Biochemist: The target is a bacterial cupredoxin domain-containing protein: MRKWIAVAAMAAASTLATVGTVRAEEQSFTIVNIEYEGSKLWLPSTLVVHKGDKVKLKLINNVKADPNQHGYKIAAVNVEEVVTRGEPKTVEFTADKEGIFPITCQLHPAHVGGQLVVLP

The starting design is a 65-residue minibinder: SEEPEYTEAQRELFEQLADVIENYGPDGFAFDEDDPDFQQLLDALRQEFGEETARLFIQYLRARS

Predicted complex (target, then binder):
Amino acid sequence: MRKWIAVAAMAAASTLATVGTVRAEEQSFTIVNIEYEGSKLWLPSTLVVHKGDKVKLKLINNVKADPNQHGYKIAAVNVEEVVTRGEPKTVEFTADKEGIFPITCQLHPAHVGGQLVVLP
Amino acid sequence: SEEPEYTEAQRELFEQLADVIENYGPDGFAFDEDDPDFQQLLDALRQEFGEETARLFIQYLRARS
Repeated sequence: MRKWIAVAAMAAASTLATVGTVRAEEQSFTIVNIEYEGSKLWLPSTLVVHKGDKVKLKLINNVKADPNQHGYKIAAVNVEEVVTRGEPKTVEFTADKEGIFPITCQLHPAHVGGQLVVLP
Repeated sequence: SEEPEYTEAQRELFEQLADVIENYGPDGFAFDEDDPDFQQLLDALRQEFGEETARLFIQYLRARS
């Protein structure tokens, strides 16, 4: 008598989802409103961060000409500031969505705009 | 004859950035390579205008002091 033993031990490969550790980093920028070649700009005009970063901005308006107030707005992260010459502001946000988002002066459309770049 | 020549735009930019260092740094915002606020300003300058402009700014600050 021959006994057939079918050993079907397929270990179900458990989908061990390797939870990648996302490490948020703290990013700090000093951002200065200046006049360059007849235009106003926030320097640097482009910020590059990674998704999940905690971002701290020090905003300094150093433009000597009137008006003495200029805006700093990043709608995508709910930042909207009015920065008076001589009165620096600190702003914090988390870059929680990857993409390219406008940075604008909400007070003066001619103010040179920039962008927030959130990389994966 | 060995001094770097700055464009007018560069000179005006450097004057404004030097003014920021003097007026808005914590307790005499020092021209110091180890100062984090100075490094952030220098990084901004490198990013917007390139490495050569950042090196010229350092030379400008050294000549100013």

Where do they meet?

Structural biologist: On target strands bearing Phe29, Thr30, Val32, Ile34, Tyr36, Leu43, Lys58 and Ile60, and the neighboring loops. The binder presents its first two helices and the loop between them. All structures and outcomes here are computed, not measured in an assay.

Biochemist: The first round changes the binder with L17M and L41G. Leu17, in helix 1, rests on target Leu43; Leu41, in helix 2, has no lasting partner. What happens?

Structural biologist: Predicted binding is essentially unchanged, so the parent sequence, our best so far, stays. Met17 keeps the Leu43 contact and Gly41 makes none, suggesting one greasy side chain can replace another at 17.

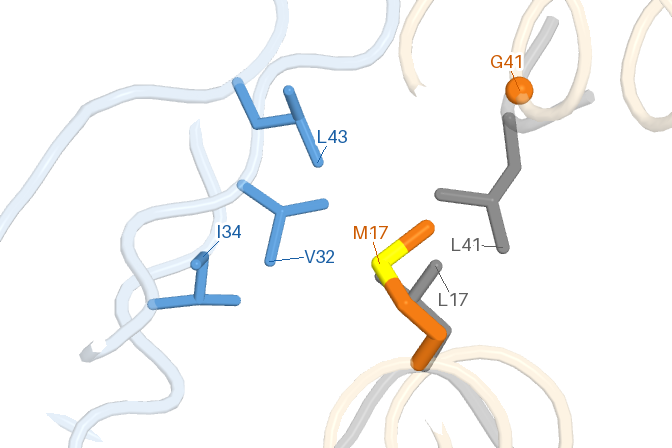
L17M and L41G near target Val32, Ile34 and Leu43, with old side chains gray, new ones orange and target residues blue. Here and below, any dashes link polar atoms that lie close in one sampled model; the text counts only contacts that most of the models share.

Biochemist: What about Q16V, D19I, Y24E and Q40F? Gln16 hydrogen-bonds to target Glu35 and Asn62, and Gln40 to target Thr30. Asp19 grazes target Asn62 and Lys64, while Tyr24 covers target Ile60 and Pro88.

Structural biologist: The calculation strongly disfavors them and finds no reliable placement for the binder. Losing hydrogen-bonding amides and an aromatic ring together may be too much.

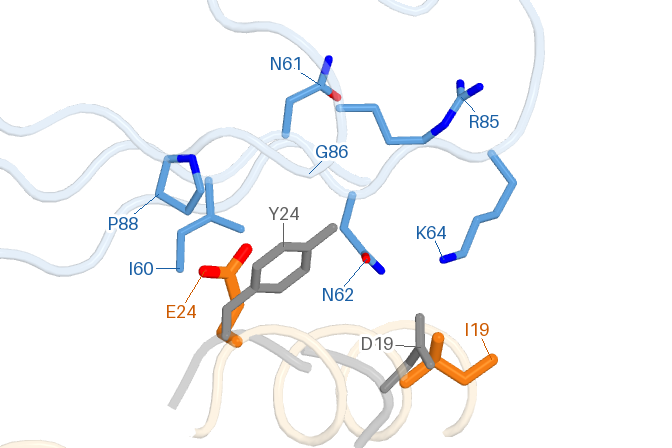
Y24E and D19I, laid onto the earlier pose, near target Ile60, Asn62, Lys64 and Pro88.

Biochemist: And D37N with Q40R, in helix 2? Asp37 forms a salt bridge with target Lys58; Gln40 lies against target Phe29 and bonds to Thr30.

Structural biologist: The modelled interface improves, giving a new parent sequence. The pose shifts: Asn37 takes over bonding to target Thr30, and Arg40 reaches target Gln27 and the Ser28 backbone while keeping Phe29. Binder Asp27 picks up Lys58. The pair seems to extend polar contact along this strand.

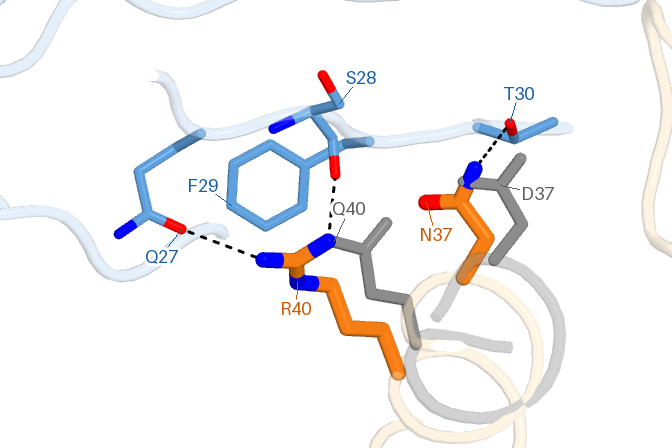
Q40R and D37N, with the old binder laid onto the new pose, beside target Gln27, Ser28, Phe29 and Thr30.

Biochemist: How do D19T and L41Y fare? Asp19 now engages target Asn62 and Lys64, and binder Leu41 touches target Leu43.

Structural biologist: They are predicted to impair binding. Tyr41 adds contacts with target Thr30 and Pro44, but Thr19 holds neither former partner. The lost charge pair may outweigh the added packing.

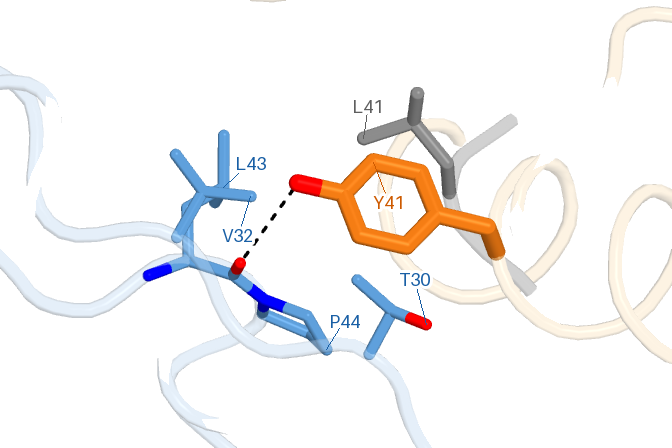
L41Y beside target Thr30, Val32, Leu43 and Pro44.

Biochemist: Take Q16W and E48H. Gln16 lies on target Ile34 and bonds to the Glu35 backbone; Glu48, in helix 2, bonds to target Ser45.

Structural biologist: That variant is expected to be a much weaker binder, with no dependable pose. Tryptophan may be too bulky to fit where glutamine meets the strand, though His48 could contribute.

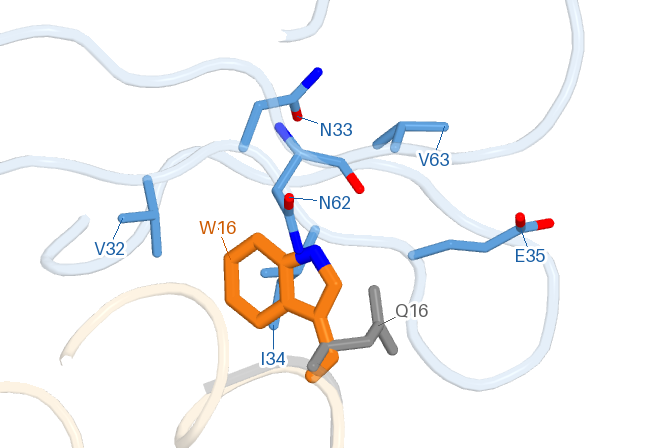
Q16W, laid onto the earlier pose, near target Ile34, Glu35 and Asn62.

Biochemist: In the binder's loop, Asp27 meets target Lys58 and Pro88, and Phe29 covers target Thr30 and Val32. What do D27E and F29H do?

Structural biologist: They are computed to be unfavorable. Neither new residue keeps hold of the target, so retaining the negative charge seems insufficient to seat this loop.

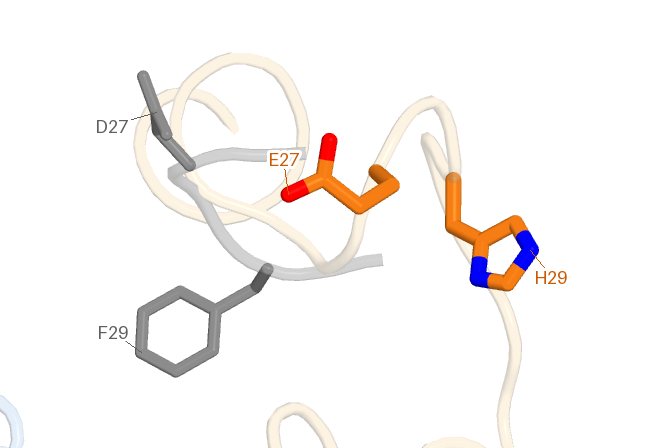
D27E and F29H, with the old binder laid onto the new pose and no target residue near enough to draw.

Biochemist: And E12I with F29L? Glu12, in helix 1, only brushes target Glu35, Tyr36 and Glu37; binder Phe29 still covers Thr30 and Val32.

Structural biologist: The modelled interface deteriorates. Ile12 finds no partner, Leu29 just skims Thr30, and binder Asp27 loses its salt bridge. These contacts don't settle which change is responsible.

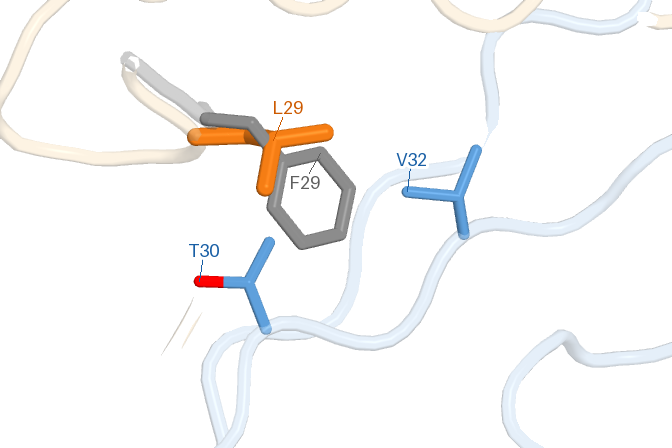
F29L beside target Thr30 and Val32.

Biochemist: Next come A9K, G28Y, R40Q and Q59E. Ala9 sits against target Tyr36 and Glu37, Gly28 grazes target Thr30 and Ile60, and Arg40 bonds to target Gln27 and Ser28. Gln59, in helix 3, is uninvolved.

Structural biologist: The set is computed to be highly unfavorable. Lys9 gains a salt bridge to Glu37, and Tyr28 lies against target Lys58, Ile60 and Pro88. But Gln40 misses Gln27, Glu59 adds nothing, and binder Leu17 leaves target Leu43. The additions may disturb the existing fit.

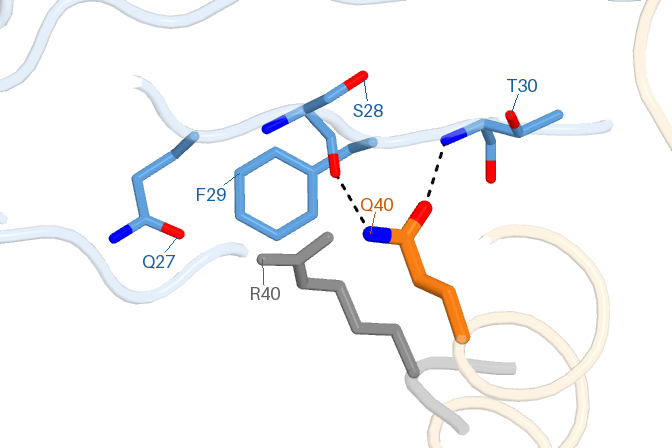
R40Q beside target Gln27, Ser28, Phe29 and Thr30.

Biochemist: What of Q16L and L41S? Gln16 contacts target Ile34 and Glu35, and binder Leu41 contacts target Leu43.

Structural biologist: Binding is predicted to be severely impaired. The pose shifts, with Leu16 against target Ile34 and Tyr36, and Ser41 scarcely reaching target Thr30. Leucine's side chain cannot hydrogen-bond to the Glu35 backbone, a plausible cause.

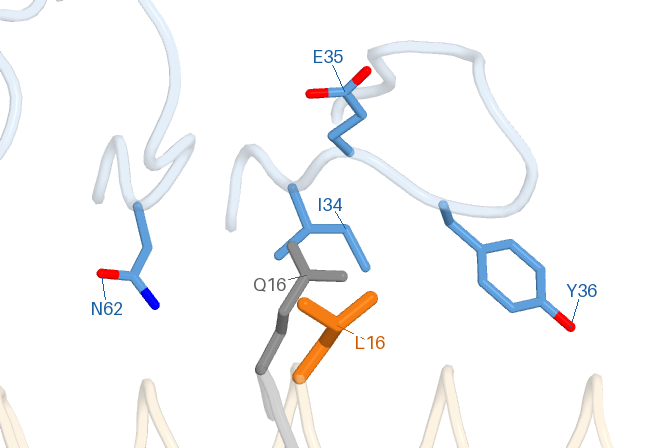
Q16L near target Ile34, Glu35, Tyr36 and Asn62.

Biochemist: Consider R40Q, A44S, L45F and E48L, all in helix 2. In order, the old residues bond to target Gln27 and Ser28, touch target Pro44, graze target Leu43 and bond to target Ser45.

Structural biologist: The calculation disfavors them. Ser44 keeps Pro44 and Phe45 settles against Leu43, but Gln40 retains only target Phe29, and Leu48 hardly reaches target Leu41. The new packing probably fails to repay the lost hydrogen bonds.

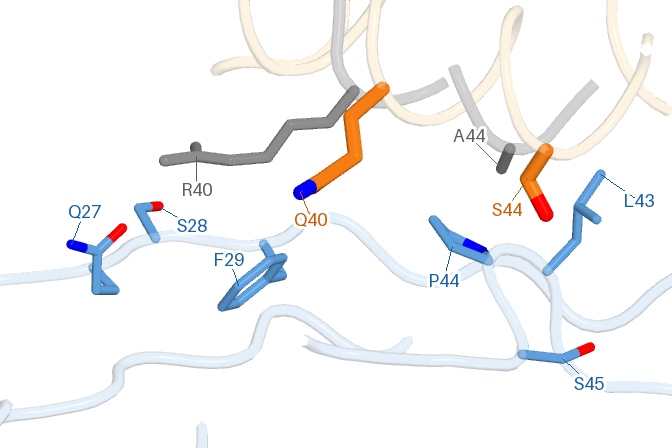
R40Q and A44S near target Gln27, Ser28, Phe29, Leu43 and Pro44.

Biochemist: How about Q16E, L17V, Y24H and D27E? On the target, Gln16 holds Ile34 and Glu35, Leu17 touches Leu43, Tyr24 covers Ile60 and Pro88 and bonds to Asn62, and Asp27 pairs with Lys58.

Structural biologist: The modelled interface deteriorates sharply. Glu16 pairs with target Lys64 but drops the Glu35 bond, as might be expected without an amide donor. His24 loses Asn62, Val17 makes only glancing contact, and Glu27 disengages.

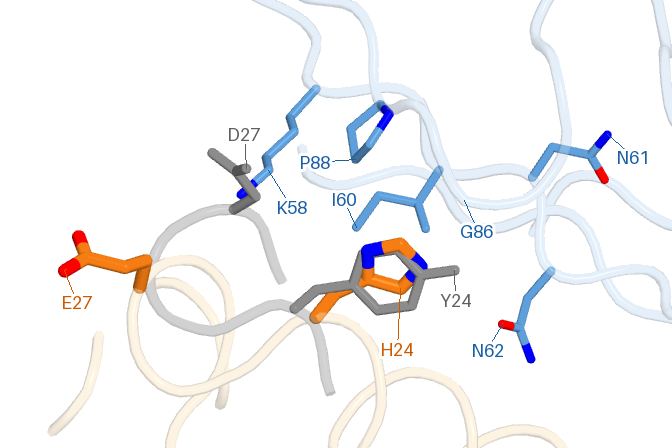
Y24H and D27E near target Lys58, Ile60, Asn62 and Pro88.

Biochemist: Now D19E, F29L, Q39R and L41I. Asp19 engages target Asn62 and Lys64, binder Phe29 covers target Thr30 and Val32, Gln39 has no partner, and binder Leu41 touches target Leu43.

Structural biologist: These are computed to be favorable and become the parent sequence. Glu19 keeps the Lys64 salt bridge, Ile41 meets target Pro44, Leu29 skims Thr30, and Arg39 stays free. Binder Leu13 and Val20 gain target Ile34 and Ile60, respectively, so helix 1 may sit better. No single change can be credited, but F29L is evidently tolerable in this company.

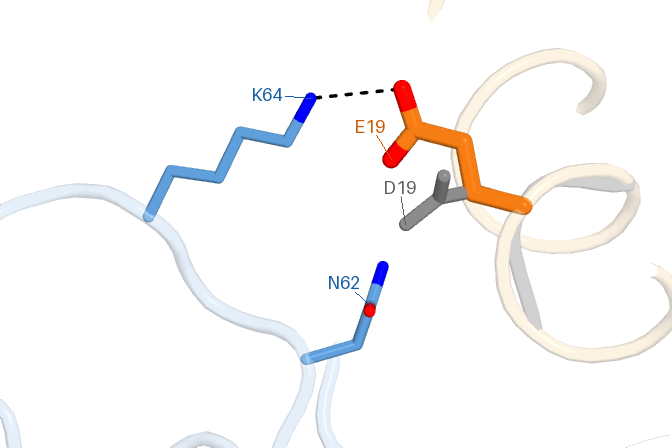
D19E beside target Asn62 and Lys64.

Biochemist: What follows from Q10Y, Q16R, L17I and E48Q? Gln10 has no partner, Gln16 holds target Ile34, Glu35 and Asn62, Leu17 touches target Leu43, and Glu48 bonds to target Ser45.

Structural biologist: A far weaker binder is expected. The pose moves, none of the new residues stays in contact, and binder Ala9 and Leu13 lose contacts too. Losing Gln16 may unseat helix 1.

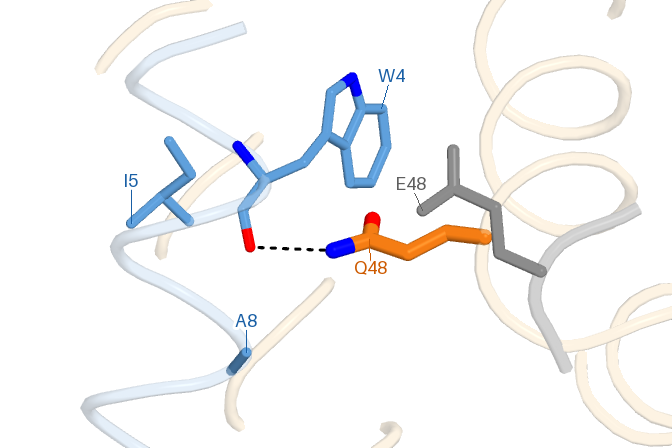
E48Q, with the old binder laid onto the new pose, near target Trp4, Ile5 and Ala8.

Biochemist: And G28D with E48M? Gly28 bonds through its backbone to target Thr30, and Glu48 bonds to target Ser45.

Structural biologist: They are predicted to improve binding, and both enter the parent sequence. Asp28 keeps the backbone bond and adds a salt bridge to target Lys58. Met48 trades Ser45 for packing against target Leu41. Either the charge pair or the hydrophobic contact could explain the gain.

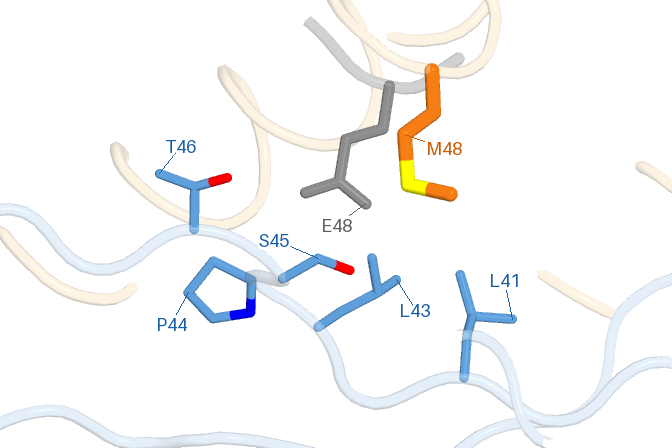
E48M near target Leu41, Leu43, Pro44 and Ser45.

Biochemist: What about Q16T and R40E? Gln16 still holds target Ile34, Glu35 and Asn62; Arg40 lies on target Phe29 and bonds to the Ser28 backbone.

Structural biologist: They are heavily disfavored by the calculation. Thr16 keeps only Ile34 and Glu40 only Phe29. Threonine is probably too short, and glutamate cannot donate a hydrogen bond to a backbone carbonyl.

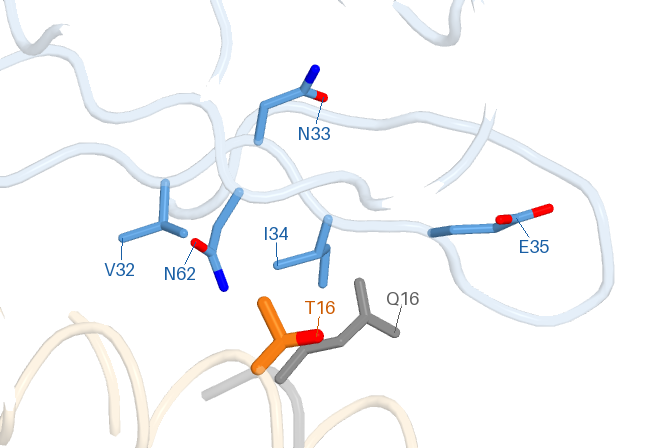
Q16T near target Ile34, Glu35 and Asn62.

Biochemist: And A9Y with Y24T? Ala9 touches target Tyr36 and Glu37, and Tyr24 covers target Ile60 and Pro88.

Structural biologist: The modelled interface deteriorates. Tyr9 finds no additional partner, while Thr24 keeps Ile60 but loses Pro88, probably for lack of a broad ring.

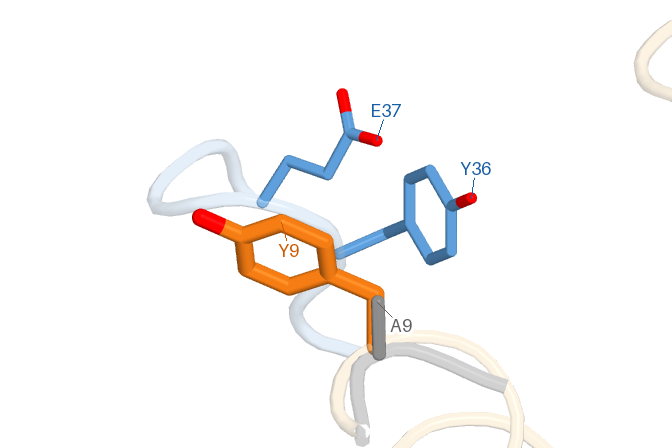
A9Y beside target Tyr36 and Glu37.

Biochemist: Which design comes out best overall?

Structural biologist: The one carrying D19E, G28D, F29L, D37N, Q39R, Q40R, L41I and E48M. It has a confidently modelled interface and is expected to be a much stronger binder than the start: SEEPEYTEAQRELFEQLAEVIENYGPDDLAFDEDDPNFRRILDALRQMFGEETARLFIQYLRARS

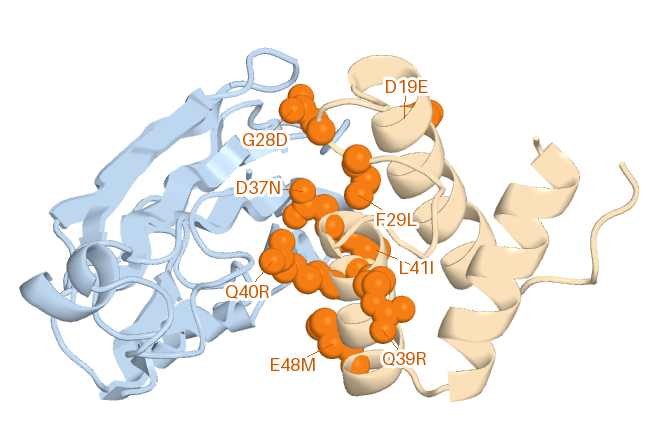
The whole final complex, with the target pale blue, the binder pale orange and side chains that differ from the start as orange spheres.

Biochemist: So what does this target want from a binder?

Structural biologist: The predictions favor hydrophobic packing framed by well-placed polar groups. In helix 1, binder Ala9, Leu13, Val20 and Tyr24 cover target Tyr36, Ile34, Val32, Ile60 and Pro88, while Gln16 bonds to the target's Glu35 backbone. Acidic residues at binder positions 19 and 28 complement target Lys64 and Lys58. In helix 2, Asn37 and Arg40 hydrogen-bond along the target strand from Ser28 to Thr30, and nonpolar Ile41, Ala44, Met48 and Phe49 cover target Leu43, Pro44, Leu41 and Tyr36.

The calculations argue most against replacing binder Gln16, since every variant lacking it is predicted to be far weaker. They also discourage replacing Tyr24 or Arg40, lengthening Asp27, or removing the charge at 19. Because changes always come in groups, each of these preferences is an inference.